Researcher: The target is the bacterial Co2+/Mg2+ efflux protein ApaG: MNNVEIISNIIYLENQSDPSLPLHMFSYNIEIENKLDDSIQLLNRHWEITDGNGVMNIVNGKGVVGLQPIIEQNEKFSYSSFCPIPTEFGIMNGWYEMKTSSGMSFKANIPTINLFTPTSKKN

The starting binder is a nanobody, numbered sequentially rather than by an antibody scheme: QVQLQESGGGLVQAGGSLRLSCAASGSDISGYLVGWYRQAPGKQRELVAVIFRRGTIYADSVKGRFTISRDNAKNTVYLQMDSLRPEDTAVYYCNAETMAGNAESYWGQGTQVTVSS

In silico complex, binder last:
């Protein structure tokens, strides 16, 4: 569905990680573009973060970065946040719960985000 | 569970300094990821600085001018702001997140920083 477009960018934060703990820190940037004919408000976030041991952690939270932004037609909203995992590989799946100004609620799915440390890269 | 209170904002001349404090209550935040964000009128909230268990990150616009630090005995995180510019004018917010798998995120009410030319 192309009505709300979501793009992610991921960076491994080597200096903020400690493999001996273990702890691997990632920064993710999310960009949301509203291509609907109506304004939307991001109300809640849902993340399912699965590490390399198959352990899933669920995040349910109000808004993003302390906000419930209203995104007008053809406007973009972007933010960055951080995700720690104990393994060299993991994945993030999730969605945002959105509401249009006309009152319709929907989920905006986030494309799967792959978390790889530099040593887990295969090329 | 965690309450964050910012303080130290105010009006300052360009080139001046301020020190912001983020005092936590309710739980020890020594293992948390703690950051400062800012939001100017009509702009999106942006990251300023973050202190991790290991290391710090700064926005490019504040590198060399701002320093984030943590005093775990006081359950407090600081933002030292030097060489302030009018474009640093914003409401500054403290954020604390758990480093455990269940990410809880806490925000303060914000403190206004106004830099006059």
């Amino acid at each position: 569905m192309n009505n709300v477009e979501i793009i992610s960018n991921i960076i491994y934060l080597e200096n903020q990680s400690d493999p001996s703990l273990p702890l691997h820190m990632f920064s993710y940037n999310i960009e949301i573009e509203n291509k609907l004919d109506d304004s939307i408000q991001l109300l809640n976030r849902h993340w399912e973060i699965t590490d390399g041991n198959g352990v899933m952690n669920i995040v349910n939270g109000k808004g993003v970065v302390g906000l419930q932004p209203i995104i007008e037609q053809n406007e973009k909203f972007s933010y960055s946040s951080f995700c720690p995992i104990p393994t060299e590989f993991g994945i993030m799946n999730g969605w945002y719960e959105m509401k249009t100004s006309s009152g319709m609620s929907f989920k905006a799915n986030i494309p799967t985000i792959n978390l790889f440390t530099p040593t887990s890269k295969k090329n | 569970q965690v309450q964050l209170q910012e303080s130290g904002g105010g009006l300052v001349q360009a080139g001046g300094s301020l020190r912001l404090s983020c005092a936590a209550s309710g739980s020890d935040i020594s293992g948390y990821l703690v950051g400062w964000y800012r939001q100017a009128p009509g702009k999106q909230r942006e990251l300023v600085a973050v202190i991790f268990r290991r290391g710090t990150i700064y926005a490019d616009s504040v590198k060399g001018r701002f320093t984030i630090s943590r005093d775990n005995a006081k359950n407090t995180v600081y933002l030292q702001m030097d060489s302030l510019r009018p474009e640093d004018t914003a409401v500054y917010y403290c954020n604390a997140e758990t480093m455990a798998g269940n990410a809880e995120s806490y925000w303060g009410q914000g403190t206004q920083v106004t830099v006059s030319s």

How does it sit?

Modeller: Every structure and binding outcome here is computed, not measured. The binder's Leu33, Val50 and Phe52 gather around target Phe82. In CDR2, Phe52 also touches target Gln16 and Met25, Ile57 meets Leu13 and Gln16, and Thr56 and Arg54 hydrogen-bond to the Gln16–Ser17 loop. CDR3's Met99 rests on target Leu23 and Met25, while framework residues Gln44, Arg45 and Trp107 reach the target around Phe77 and Val65.

Researcher: Is predicted binding preserved, improved or reduced following Arg54Thr + Ile57Arg?

Modeller: Greatly reduced. The variant has no reliable placement on the target. Threonine may be too short for Arg54's hydrogen bond to the backbone of target Ser17, and arginine brings charge where Ile57 lies against target Leu13 and Gln16. Either could be responsible.

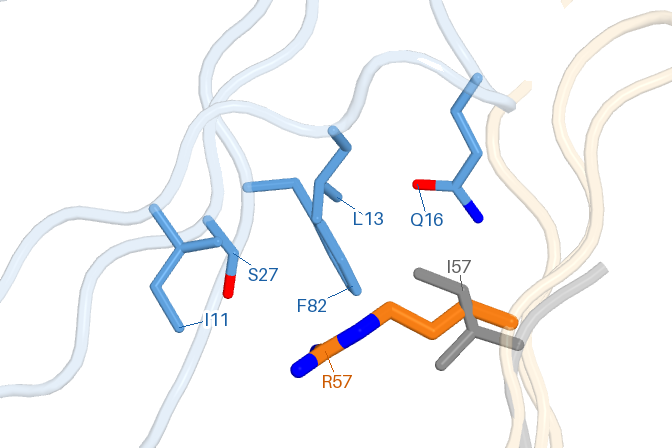
Ile57Arg near target Leu13, Gln16 and Phe82, with the old side chain gray, the new one orange and target residues blue. These views use one predicted model apiece and draw its polar contacts as dashes; the description keeps to bonds found in a majority of the models.

Researcher: Can Phe52Tyr + Ala103Gly be regarded as beneficial?

Modeller: No, the pair is predicted to be highly detrimental, leaving the docking uncertain. Tyrosine adds a hydroxyl to the ring lying against target Gln16, Met25 and Phe82, while glycine loosens CDR3 where Ala103 grazes target Val59. Their effects can't be separated.

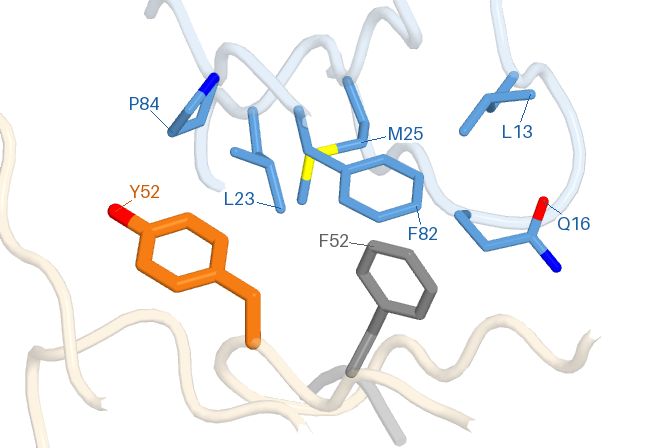
Phe52Tyr with target Gln16, Met25 and Phe82.

Researcher: Can the Phe52Val + Gly55Ser variant out-bind the starting design?

Modeller: No, it is expected to fall far short, with no dependable pose. Valine probably cannot fill the space the aromatic ring occupies by target Met25 and Phe82. Serine also adds a side chain where Gly55 skims target Gln16.

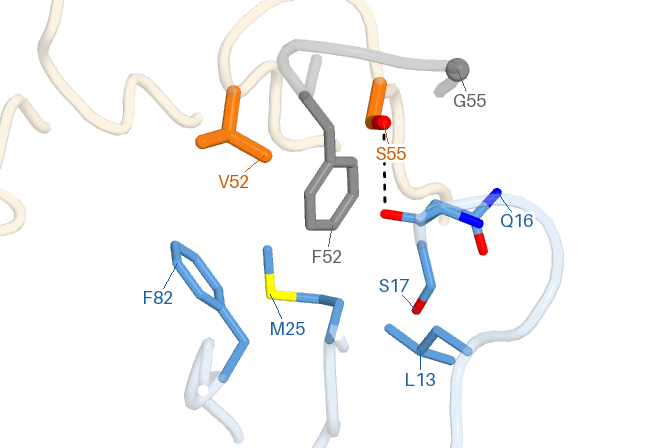
Phe52Val + Gly55Ser beside target Gln16, Met25 and Phe82.

Researcher: Does Phe52Glu + Gly101Tyr make this a weaker binder?

Modeller: Yes, much weaker in the prediction, which settles on no clear arrangement. Glutamate puts charge against the hydrophobic Met25 and Phe82 of the target, a likely cost. Tyrosine adds bulk where Gly101 passes close to target Asn57 and Val59.

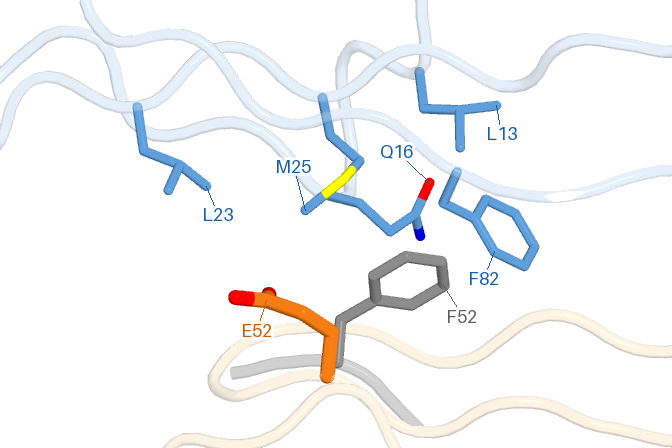
Phe52Glu laid onto the earlier pose, with target Leu23, Met25 and Phe82.

Researcher: Does Arg54Lys + Glu97Leu improve binding, or is it a liability?

Modeller: It's a major predicted liability, and the placement is unreliable. Lysine keeps the charge but lacks the guanidinium group with which arginine can bond to the backbone of target Ser17. Leucine removes an acid that only brushes target Ser81, so the starting contacts say little about that mutation.

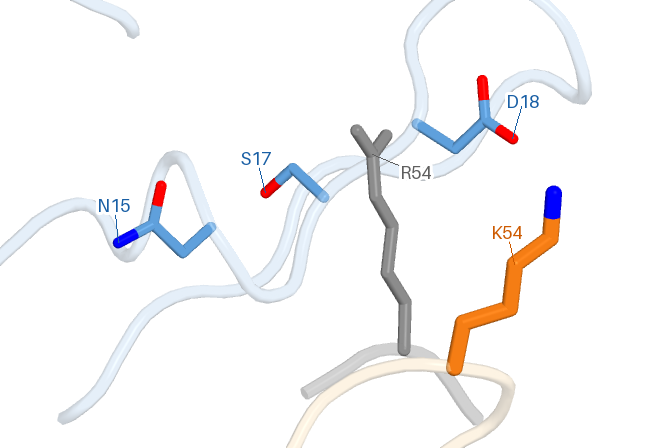
Arg54Lys by target Asn15, Ser17 and Asp18.

Researcher: Following Val50Ala + Gly55Leu, is binding preserved, improved or reduced?

Modeller: Reduced, by the prediction, and without a trustworthy pose. Alanine trims a side chain that rests on target Phe82, and leucine may crowd the target's Gln16 loop. The starting design remains the best design so far.

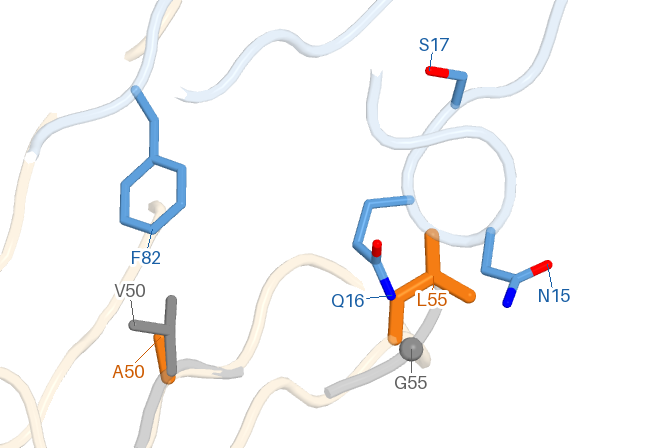
Val50Ala + Gly55Leu laid onto the earlier pose, with target Gln16, Ser17 and Phe82.

Researcher: Is Ala103Gly + Ser105Asp beneficial for engaging the target?

Modeller: Yes, it is predicted to be beneficial, and both mutations carry forward. Ser105 only grazes target Arg45, whereas Asp105 forms a salt bridge with it. Position 103 trades a faint touch on target Val59 for a backbone hydrogen bond to that same arginine. Charge pairing and a pliable backbone plausibly work together, and Ala103Gly is evidently tolerable in this company.

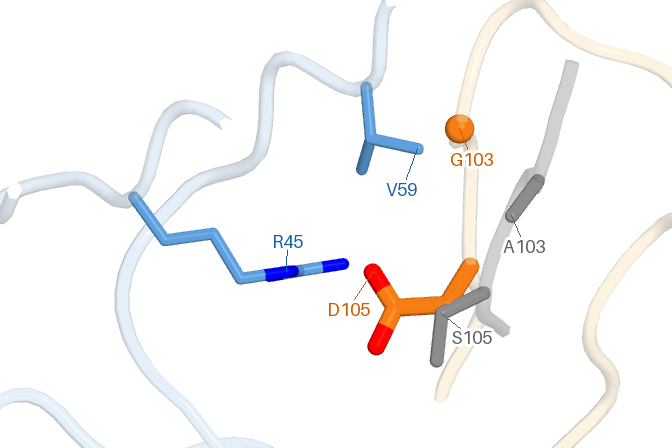
Ala103Gly + Ser105Asp with target Arg45 and Val59.

Researcher: Can Gly55Ala + Ala100Lys out-bind the best design so far?

Modeller: Yes, it is expected to, and both are kept. Ala55's methyl group settles against target Gln16, which glycine hardly reaches. Lys100 brushes target Asn57, where alanine has no lasting contact.

The pose also shifts. Binder Phe52 leaves target Gln16 and Phe82 for Leu23 and Pro84. Binder Arg54 loses its bond to target Ser17, while Arg53 gains one to the backbone of target Pro22. The benefit may come from this reseating as a whole.

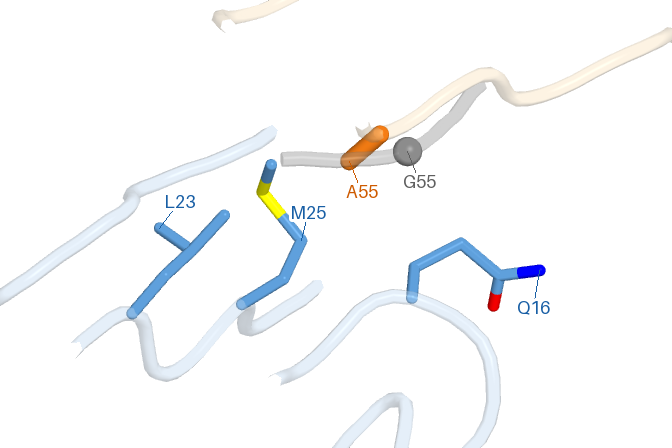
Gly55Ala near target Gln16, Leu23 and Met25, with the old binder laid onto the new pose.

Researcher: Might Gly101Asn + Asp105Tyr make it a weaker binder?

Modeller: Yes, a weaker binder as modelled. In the best design so far, Gly101's backbone hydrogen-bonds to target Asn57 and Ile58, but asparagine holds no steady contact. Tyr105 gives up the salt bridge and merely skims target Arg45 and Lys62. Binder Gly103 also loses its backbone bond to target Asn60, so both strand pairing and charge pairing suffer.

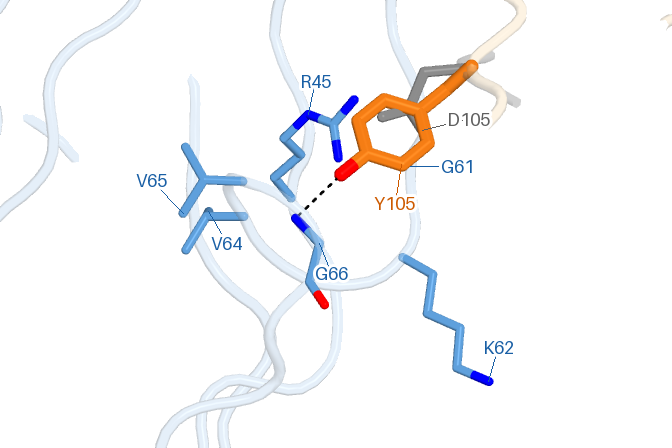
Asp105Tyr beside target Arg45 and Lys62.

Researcher: Does Lys100His + Gly103Thr improve binding, or is it a liability?

Modeller: It's a large liability in the prediction. Histidine, like lysine, only brushes target Asn57. The clearer change is at 103: glycine pairs backbone to backbone with target Ile58 and Asn60, whereas threonine leans on Val59 instead. I infer that a branched side chain hinders the close approach this pairing needs.

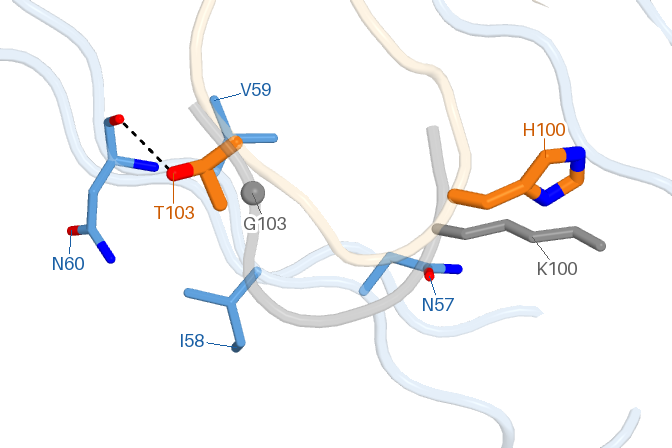
Lys100His + Gly103Thr along target Asn57, Ile58, Val59 and Asn60.

Researcher: Is binding preserved, improved or reduced following Phe52Tyr + Thr98Gln?

Modeller: Improved, as computed, and this becomes the best design so far. Tyr52 keeps phenylalanine's contacts with target Leu23, Met25 and Pro84, and Gln98, like threonine, scarcely meets target Val59, so the contacts don't explain the gain. Phe52Tyr appears in a losing pair in round two, but both its partner mutation and the ring's surroundings differ here.

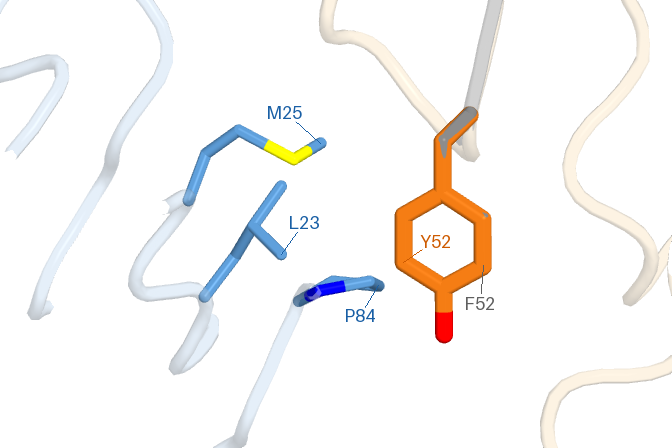
Phe52Tyr against target Leu23, Met25 and Pro84.

Researcher: Can Ala55Leu + Ile57Ser be regarded as beneficial?

Modeller: No, it is expected to be very detrimental. Leu55 moves off target Gln16 onto Ser17, Leu21 and Leu23, while Ser57 keeps Gln16 but loses isoleucine's contact with Phe82. Binder Arg45 gains a bond to the backbone of target Val65, yet Tyr52 loses target Met25 and Arg53 loses Pro22. The new contacts seem to come at the cost of CDR2's fit.

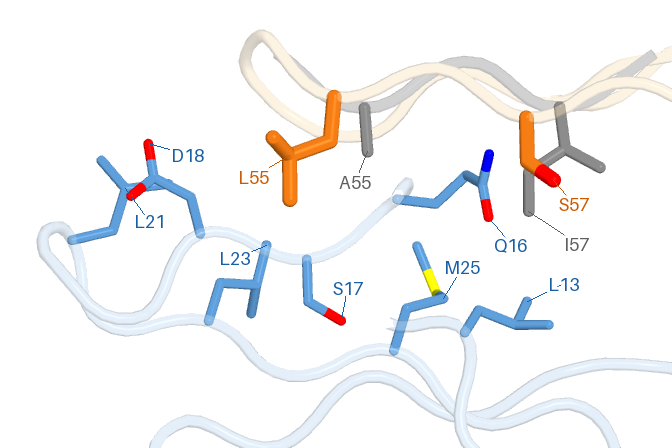
Ala55Leu + Ile57Ser among target Gln16, Ser17, Leu21 and Leu23.

Researcher: Can Leu33Pro + Thr56Val out-bind the best design so far?

Modeller: No, it falls far short in the prediction. Leu33 lies on target Pro84, whereas proline meets Phe82 instead. Position 56 stays marginal to target Gln16. Three other binder contacts go: Leu47 with target Phe82, Tyr52 with Met25, and Ala55 with Gln16. Proline's shorter reach and constrained backbone may unsettle the surrounding packing.

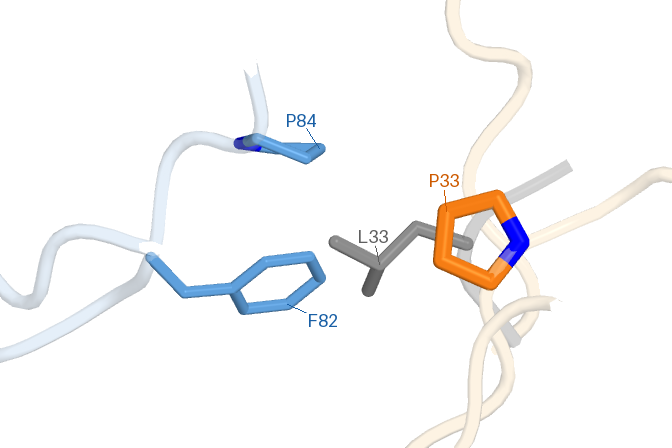
Leu33Pro next to target Phe82 and Pro84.

Researcher: Does Arg53Ser + Thr56Phe weaken the binder?

Modeller: Not weaker, just about equivalent in predicted binding, so neither is kept. Serine drops the hydrogen bond to target Pro22 and lightly touches Leu21 and Leu23. Phenylalanine makes as little contact with target Gln16 as threonine does. The Pro22 bond looks dispensable, unless the second mutation compensates.

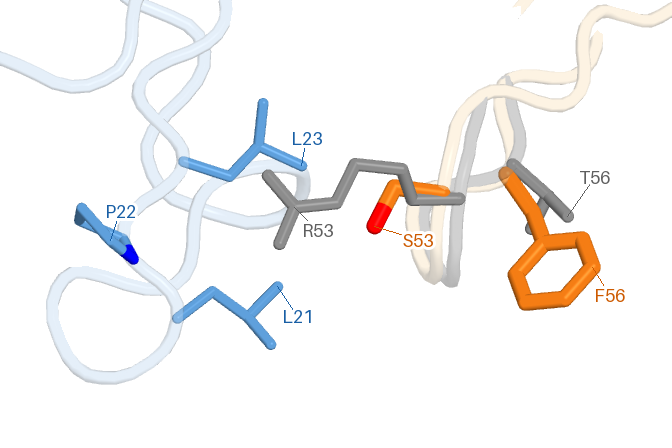
Arg53Ser + Thr56Phe with target Leu21, Pro22 and Leu23.

Researcher: Does Val50Tyr + Arg53Glu improve binding, or is it a liability?

Modeller: It's a severe predicted liability. Tyr50 still meets target Phe82 and binder Tyr37 gains target Val65, but Leu33 comes off target Pro84. Glu53 loses the Pro22 bond and only skims target Leu21 and Leu23. Since the serine variant loses that bond without evident harm, tyrosine's bulk or the reversed charge is a likelier cause.

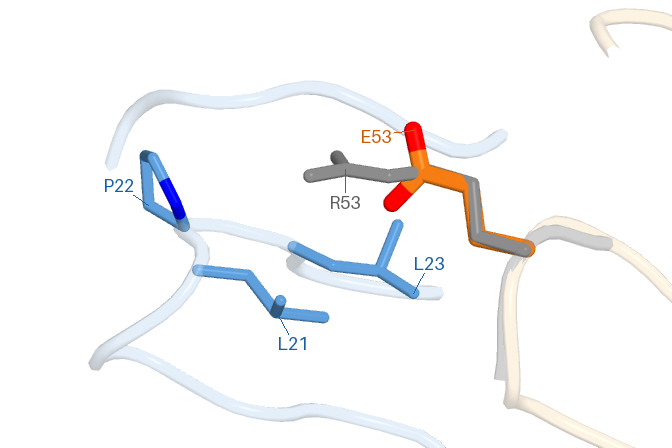
Arg53Glu near target Leu21, Pro22 and Leu23.

Researcher: Is binding preserved, improved or reduced following Ile57Asn + Lys100Gly?

Modeller: Sharply reduced, as modelled. The binder's new asparagine still touches target Gln16 and Phe82, and Gly100 still grazes the target's Asn57. Binder Tyr37 gains target Val65 and Thr56 bonds to target Gln16, but Leu33 loses Pro84, Arg53 loses Pro22, and Glu97 loses a salt bridge to target Arg45. A polar group against Phe82, a floppier CDR3, or both could disturb the seating.

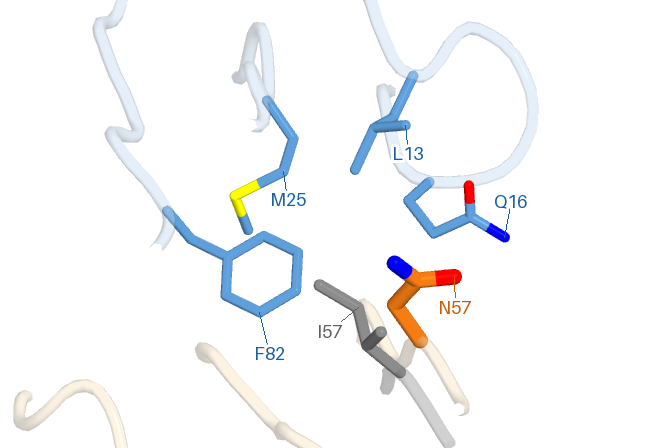
Ile57Asn with target Leu13, Gln16, Met25 and Phe82.

Researcher: Which design comes out best overall?

Modeller: The one from round eleven, with Phe52Tyr + Gly55Ala + Thr98Gln + Ala100Lys + Ala103Gly + Ser105Asp. It is predicted to bind far better than the start, with a confidently modelled interface. Its sequence is: QVQLQESGGGLVQAGGSLRLSCAASGSDISGYLVGWYRQAPGKQRELVAVIYRRATIYADSVKGRFTISRDNAKNTVYLQMDSLRPEDTAVYYCNAEQMKGNGEDYWGQGTQVTVSS

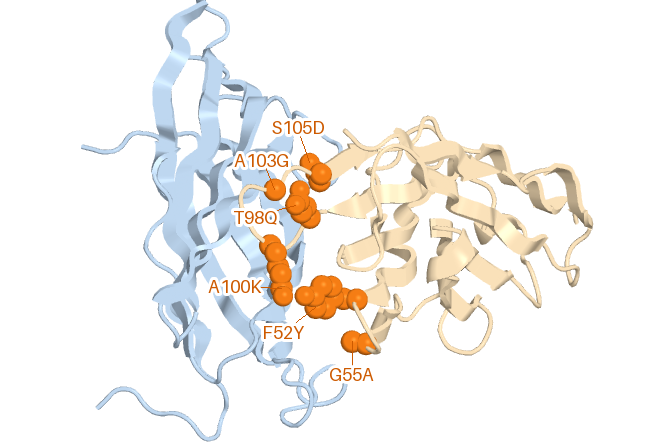
The final complex, with the target pale blue, the binder pale orange and side chains that differ from the start as orange spheres.

Researcher: What does this target want from a binder?

Modeller: The mutations all come in pairs, so single-position preferences are inferences. The predictions favor hydrophobic cover for target Leu23, Met25, Phe82 and Pro84: an aromatic ring at binder position 52, supported by aliphatic Leu33, Leu47, Val50, Ile57 and Met99. A small alanine at 55 suits target Gln16, and binder Trp107 covers target Val65 and Gly66.

In CDR3, they favor glycines at 101 and 103, whose backbones bond along the target strand from Asn57 to Asn60, and acids at 97 and 105 facing target Arg45. Positions 53 and 56 look more tolerant, though glutamate at 53 is suspect.

They disfavor polar or charged residues at 57, losing the ring at 52, leucine at 55, proline at 33, resizing Val50, and larger residues in place of those CDR3 glycines.